The starting design is an 84-residue minibinder modelled against a putative tail protein from a viral metagenome, of which the sequence used may be a single domain. All structures and binding outcomes described here are computed rather than measured.

Target sequence: MKPGIYDFTIYQGAPFSKSIALKDADGNAVDLTGYNVRLQARESYGDSIKIIDWSSEGESPVLSIPTPGNGIINVSATPVITAGLDFEICLYDVEVYTEADADVLRILQGVVNLSKEVTI

Starting design: MTLYLLKVGKNGKYWLAYDEDDEIPARYGYYDDDDIYIQIKKSKDEEYPYIVEYYDKNGNKKEKKAKSLKEAIEILVEILEELQ

In silico complex, binder last:
Amino acid sequence: MKPGIYDFTIYQGAPFSKSIALKDADGNAVDLTGYNVRLQARESYGDSIKIIDWSSEGESPVLSIPTPGNGIINVSATPVITAGLDFEICLYDVEVYTEADADVLRILQGVVNLSKEVTI
Amino acid sequence: MTLYLLKVGKNGKYWLAYDEDDEIPARYGYYDDDDIYIQIKKSKDEEYPYIVEYYDKNGNKKEKKAKSLKEAIEILVEILEELQ
């Protein structure tokens, strides 16, 4: 399964919000019941240092799957989170996964750009 | 704003990412040495606001016009199935 290609920009210190809607070949929503989601970004493939490491797990997650049956993933990064980022360009992917990575699907890949603010 | 991921290609083995609000609403093709490259661009033409741009099997750049993003996506899927 080849992931979709999408490049995006985060504006440092501004909120970042995106909805991702998964559709099957018939145009029906993909059922994400039992899945979590993660977004990881690194300077290069195989780099052990994660510059972005967001998921749907934990207490205040950046990613969420609010109604799994409708196939929607929400991304919501606060200004505090985006202000803490420090890179220019990274490689990212998005994966949906089940417990213990028994099933892992890479759905998106691409480049993320950080637009740094001049005013601090 | 919503990014859509649509299952496409023979046997549904590919995701197409598209965002109606982007200047390039959709791209298909893998960056590293993939032989297939297709994109949907916006046009200023009022009758055909979308252009499906691709390279054929001989490497020639081709275009097809579309009246809607839905039609442009359908054209992209047809081209993808022909080139696979």
């Amino acid at each position: 399964m080849k992931p979709g290609i999408y490049d995006f920009t985060i504006y440092q210190g501004a909120p970042f919000s995106k909805s991702i809607a998964l559709k099957d070949a018939d145009g029906n929503a993909v059922d994400l019941t039992g899945y979590n989601v993660r977004l990881q970004a690194r300077e290069s493939y195989g780099d052990s240092i994660k510059i972005i490491d967001w998921s749907s797990e934990g207490e205040s997650p950046v990613l969420s799957i609010p109604t799994p049956g409708n196939g929607i993933i929400n991304v919501s990064a606060t200004p505090v989170i985006t202000a803490g980022l420090d890179f220019e360009i990274c490689l990212y992917d998005v994966e949906v996964y089940t417990e213990a990575d028994a099933d892992v699907l890479r759905i998106l890949q691409g480049v993320v750009n950080l637009s740094k603010e001049v005013t601090i | 704003m919503t990014l859509y991921l649509l299952k496409v290609g023979k046997n549904g083995k590919y995701w197409l990412a598209y965002d109606e609000d982007d200047e390039i609403p959709a791209r298909y093709g893998y960056y590293d040495d993939d032989d297939i490259y297709i994109q949907i661009k916006k046009s200023k033409d009022e009758e055909y606001p979308y252009i499906v741009e691709y390279y054929d099997k001989n490497g020639n750049k081709k275009e097809k016009k579309a009246k809607s993003l839905k039609e442009a996506i359908e054209i992209l899927v047809e081209i993808l199935e022909e080139l696979q």

The binder's first strand pairs with target S19 to K23 through backbone hydrogen bonds, setting L3 and L5 against a hydrophobic surface that includes target I20, L22, I107 and L108. Its second strand, carrying W15, follows the target's N-terminus. Residues belong to the binder unless marked as the target's, and each variant is compared with the parent sequence, the best design at that point.

L3V/A17R/D19N alters L3, which contacts target Y6 and L108; A17, which rests on target G4; and D19, which hydrogen-bonds to target Y6 and forms a salt bridge with target K18. The variant is predicted to bind far more weakly. It cannot be placed reliably, so crowding at position 17 and loss of the charge pair are only possible explanations.

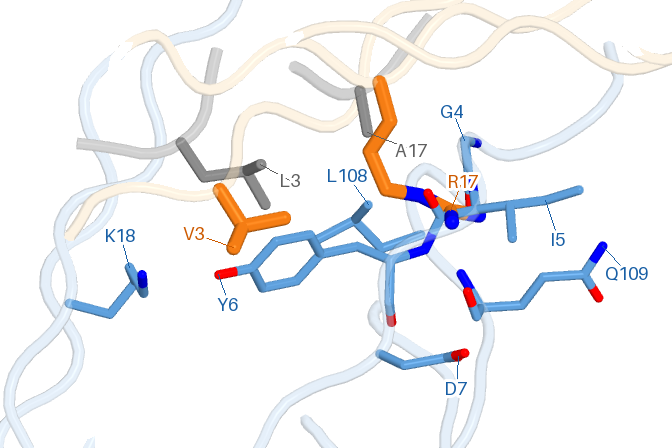
L3V and A17R overlaid on the parent pose near target G4, Y6 and L108, with old side chains gray, new ones orange and target residues blue. These views use one predicted model apiece and draw its polar contacts as dashes; the discussion ignores those that don't recur across predictions.

Y4K/K7W replaces a tyrosine lying against target A21 and K23 and a lysine touching target M1 and D24. The pair is computed to be unfavorable. W7 preserves the lysine's contacts, but K4 only grazes target A21, and D19 loses its hydrogen bond to target Y6. Reduced packing along the strand may contribute.

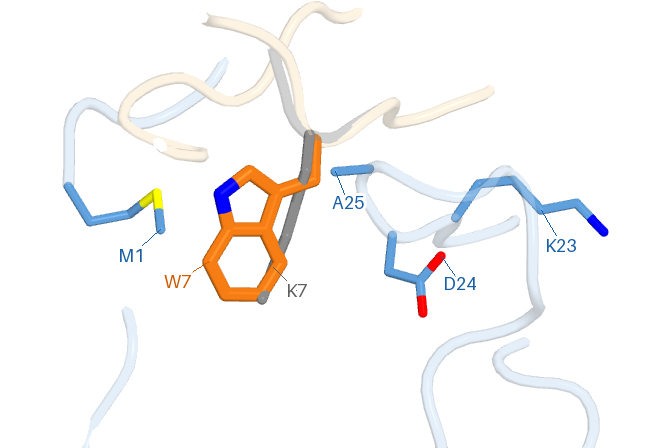
K7W beside target M1, K23 and D24.

In L5K/K13F/P49K, the original L5 contacts target I20, L22, I107 and L108, K13 makes a backbone hydrogen bond with target K2, and P49 has no persistent contact. This variant is predicted to bind more tightly and becomes the parent sequence. The first strand slips by two residues: K5 pairs with target K23 and A25, L3 inherits the hydrophobic site of L5, and M1 settles against target Y6, K18 and I20. F13 adds contact with target M1, while K49 stays uninvolved. Lysine plausibly promotes the new register by avoiding burial, although no mutation is tested alone.

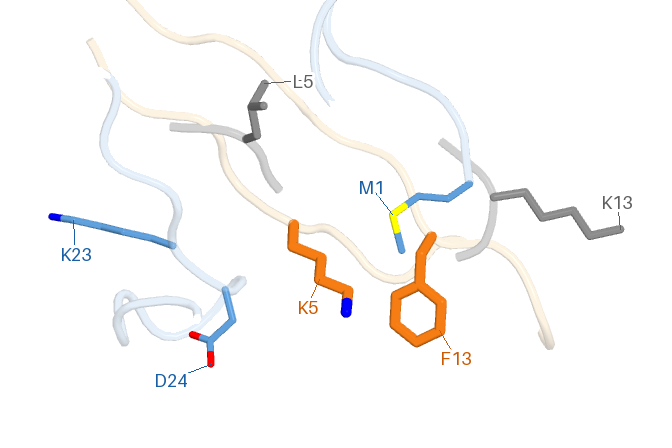
L5K and K13F near target M1, K23 and D24, with the old binder overlaid on the new pose.

M1R/Y4D/Y14W changes the newly seated methionine and the tyrosines touching target K23 and K2, respectively. It is strongly disfavored by the calculation. No dependable pose emerges, though a charged residue may be poorly suited to the methionine's largely nonpolar site.

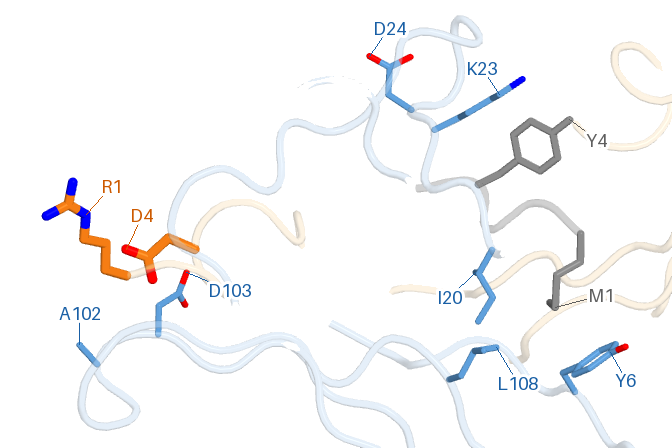
M1R and Y4D overlaid on the parent pose near target Y6, I20, K23 and L108.

L6N/R27K exchanges a leucine that brushes target A25 and an arginine that contacts target I5 and pairs with target D7. The result is a much poorer predicted binder. N6 makes no lasting contact, but K27 keeps both interactions and A17 gains packing against target G4. These small differences do not explain the size of the loss.

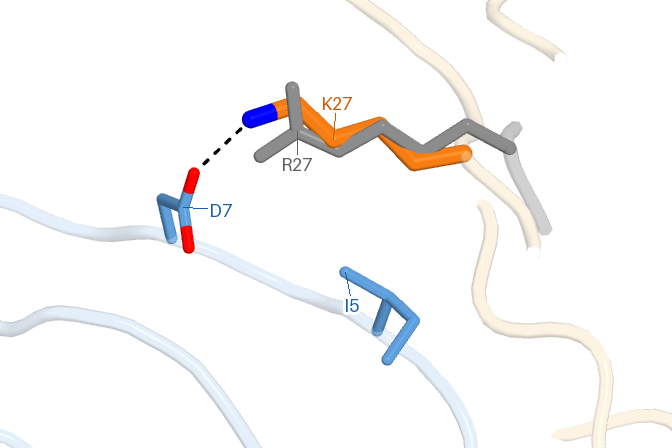
R27K beside target I5 and D7.

A17M/D19E lengthens an alanine lying loosely against target G4 to Y6 and L108, and the aspartate engaging target Y6 and K18. The mutations are expected to reduce affinity. M17 reaches target Y6 and L108, and D34 gains a salt bridge to target K2, but E19 disengages. The polar interactions at position 19 may depend on the shorter reach of aspartate.

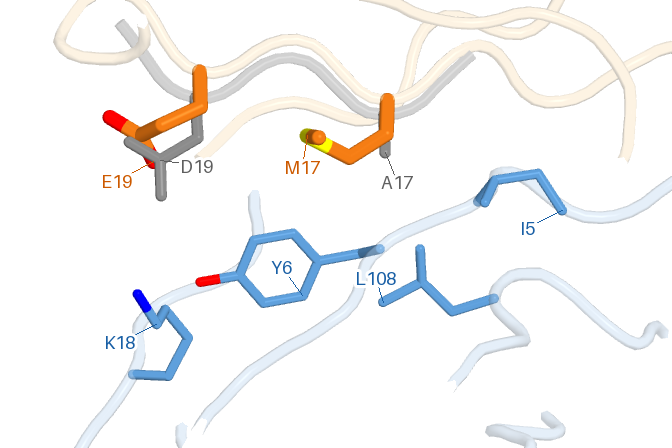
A17M and D19E near target Y6, K18 and L108.

K5F/A26T/R27I affects the lysine paired with the backbone of target K23 and A25, an alanine without stable contacts, and the arginine at target I5 and D7. It is computed to be highly unfavorable. F5 adds contact with target M1, but I27 loses both partners, Y30 loses a hydrogen bond to target D7, and Y28 leaves target K2. Abandoning the target aspartate is a likely cost.

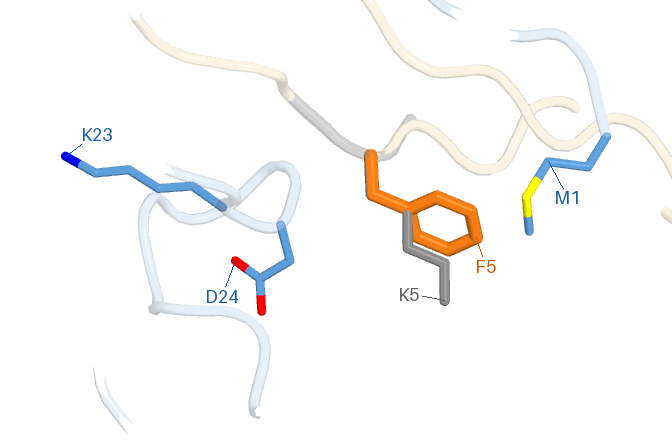
K5F near target M1, K23 and D24.

F13Y/Y14F adds a hydroxyl to the ring touching target M1 and removes one from the ring touching target K2. The variant is favored by the calculation and is carried forward as the parent sequence. Y13 still contacts target M1 but lacks the backbone bond to target K2, and F14 only skims those two residues. A17 closes onto target G4, while Y30 loses its hydrogen bond to target D7. The contacts offer no clear reason for the gain.

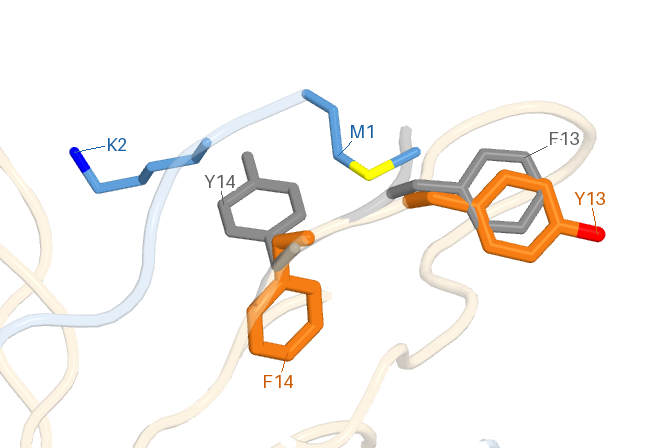
F13Y and Y14F beside target M1 and K2.

K5W/D22W puts tryptophans in place of K5, now resting on target M1, and D22, at the fringe of target Y6 and D7. The variant is predicted to bind more weakly. W5 keeps the same partners and W22 lies more fully against target Y6 and D7, so added contact does not by itself improve the prediction.

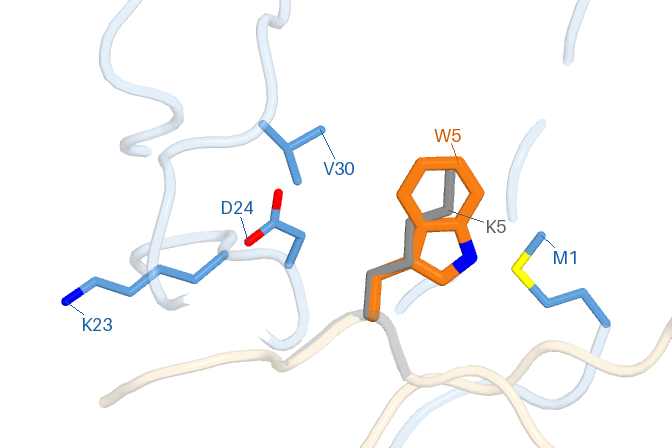
K5W near target M1, D24 and V30.

Y13E/A17S/D22R changes the residues touching target M1, target G4 and, lightly, target Y6 and D7. It is expected to reduce affinity sharply. The binder shifts, none of the new side chains holds a contact, and Y28 leaves target K2 as Y31 meets target I5. Losing nonpolar packing on the second strand may loosen the original arrangement.

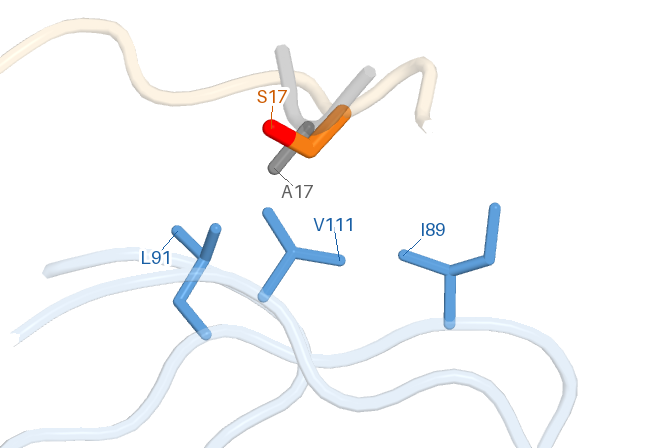
A17S with target I89, L91 and V111, the old binder overlaid on the new pose.

K5F/A17Q replaces the lysine against target M1 and the alanine against target G4. This is a far poorer predicted binder. F5 retains the lysine's contacts, whereas Q17 moves onto target Y6, D19 loses its hold on that ring, and M1 leaves target K18. A longer residue at position 17 may compete with D19 for space.

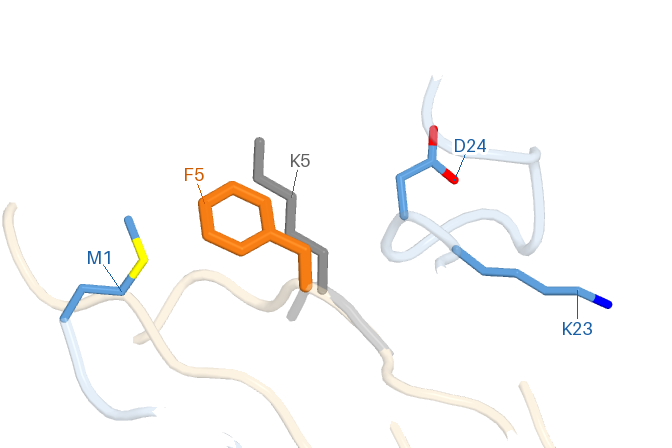
K5F alongside target M1, K23 and D24.

L6W/D34E enlarges the leucine on target A25 and the aspartate paired with target K2. The combination is disfavored by the calculation. W6 finds no further partner and E34 does not maintain the salt bridge, suggesting that geometry matters here as well as charge.

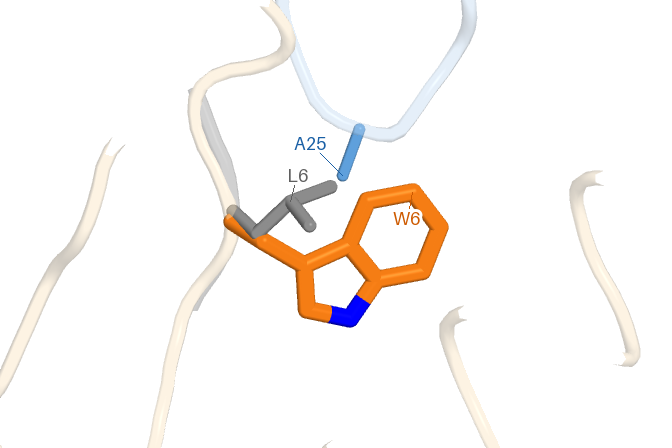
L6W beside target A25.

L3I/W15E alters L3, seated among target I20, L22, I107 and L108, and W15, which spans target M1, P3, L22, V30 and I107. Binding is predicted to be much weaker. I3 reproduces the leucine's contacts, but E15 loses target L22, V30 and I107 and a backbone bond to target G4. A carboxylate is probably a poor replacement for the broad indole on this hydrophobic patch.

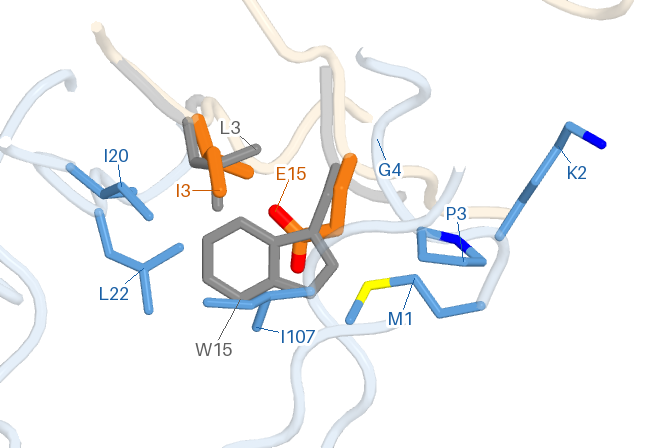
L3I and W15E among target M1, P3, I20, L22 and I107.

L6D/F14R/W15Y changes the same tryptophan, the leucine on target A25 and the phenylalanine skimming target M1 and K2. It is computed to be strongly unfavorable. Y15 misses target V30 and the bond to target G4, and D6 scarcely reaches target A25. R14 hydrogen-bonds to the backbone of target P3 but brings its positive charge close to target K2. Both repulsion and reduced packing could contribute.

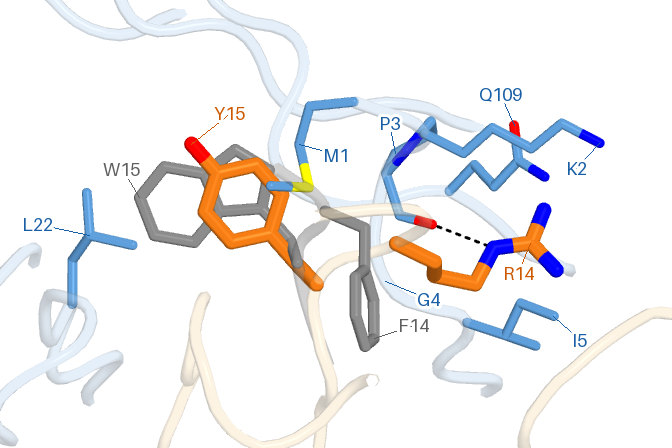
W15Y and F14R near target K2, P3, I5 and L22.

W15L/A17R shrinks the side chain bridging the target's N-terminus and strands, and enlarges the one over target G4. The variant is expected to reduce affinity greatly. L15 packs against only target M1 and P3. R17 bonds to the backbone of target I5 and contacts target Y6 and L108, while D19 loses target Y6 and K18. Arginine appears to gain its contacts at the aspartate's expense.

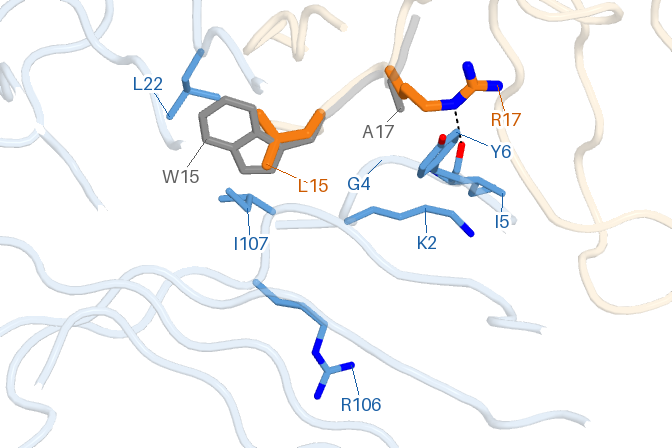
W15L and A17R near target I5, Y6, L22 and I107.

L6Y/A17G substitutes the residues resting on target A25 and G4. It is heavily disfavored by the calculation. The new tyrosine keeps contact with target A25, but G17 only brushes target G4 and I5, and M1 leaves target K18. Glycine may sacrifice both the fit of the methyl group and strand stability.

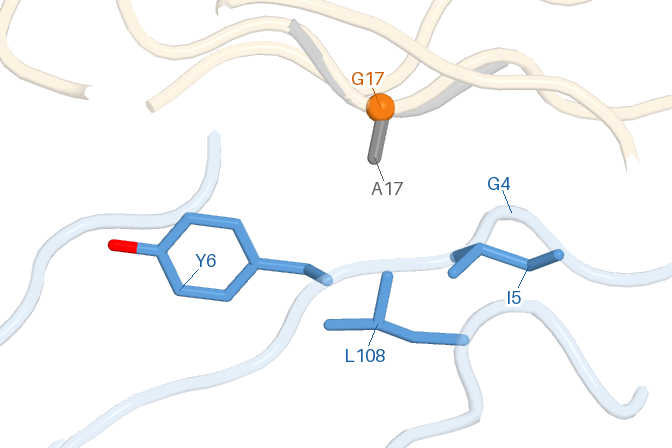
A17G near target G4, I5 and Y6.

W15M/Y28W replaces the tryptophan on the hydrophobic patch and the tyrosine against target K2. The variant is predicted to bind far more weakly. W28 keeps its partner, and M15 retains all but target V30. The contacts explain little, although flexible methionine may fill the site less well than a rigid ring.

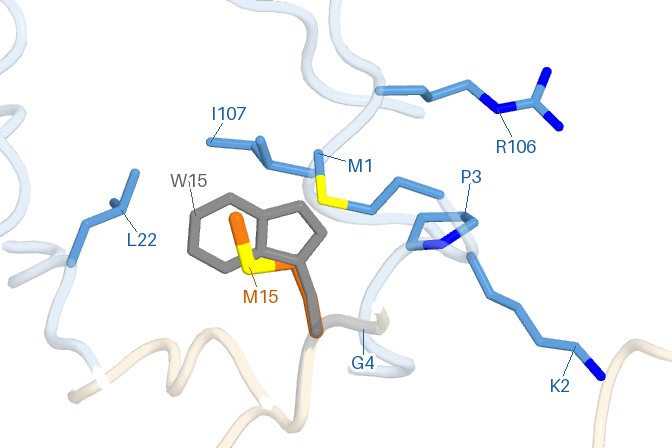
W15M among target M1, P3, L22 and I107.

Y13T/Y28Q removes the aromatic rings lying against target M1 and K2. The calculation disfavors it by a wide margin. The pose is too uncertain to assign contacts, but these rings may help hold the target's N-terminal segment.

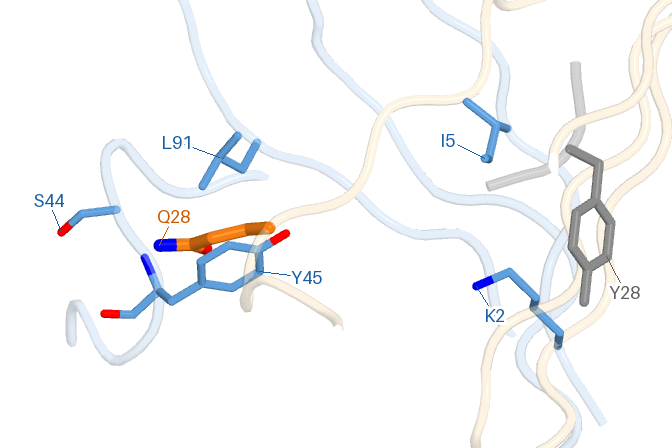
Y28Q overlaid on the parent pose near target K2, I5 and Y45.

A17E/D22A/S68T changes the alanine on target G4, the aspartate bordering target Y6 and D7, and a serine with no sustained contact. It is a much poorer predicted binder, and no reliable complex is obtained. A larger, charged side chain close to the target backbone is a plausible cause.

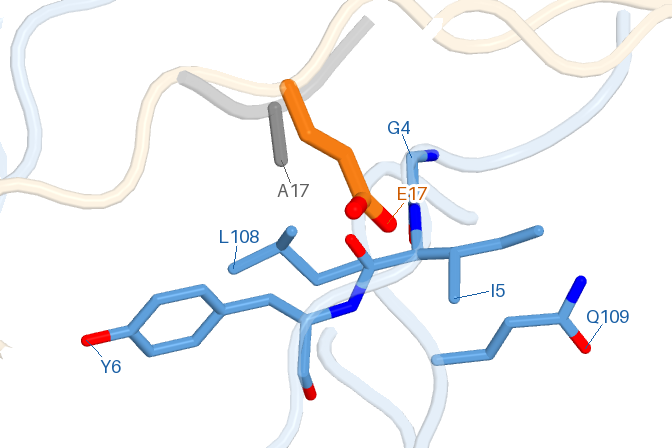
A17E overlaid on the parent pose near target G4, Y6 and L108.

The best design overall carries L5K/K13Y/Y14F/P49K relative to the start. It has a confidently modelled interface and is predicted to bind far more tightly than the starting design.

Final design: MTLYKLKVGKNGYFWLAYDEDDEIPARYGYYDDDDIYIQIKKSKDEEYKYIVEYYDKNGNKKEKKAKSLKEAIEILVEILEELQ

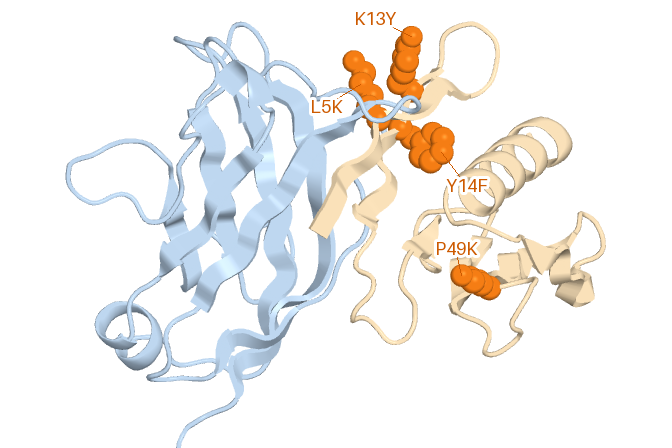
The final complex, with the target pale blue, the binder pale orange and side chains that differ from the start shown as orange spheres.

The predictions favor a binder whose first strand pairs with target S19 to A25, with nonpolar M1 and L3 covering the surface around target I20 and L108, and lysine rather than an aromatic residue at position 5. On the second strand they favor an aromatic residue at 13, tryptophan at 15 to span target M1, P3, L22, V30 and I107, and alanine at 17 against target G4. Around this core, D19, R27 and D34 complement target K18, D7 and K2, respectively, while Y28 and Y30 rest against target K2 and I5.

Because mutations are always combined, these individual preferences remain inferences. The calculations argue against shrinking W15, making A17 larger or smaller, placing charge in the hydrophobic sites, lengthening the salt-bridging aspartates, or putting a positive side chain beside target K2. Variants with extra aromatic bulk at peripheral positions 6 and 22 show no predicted benefit.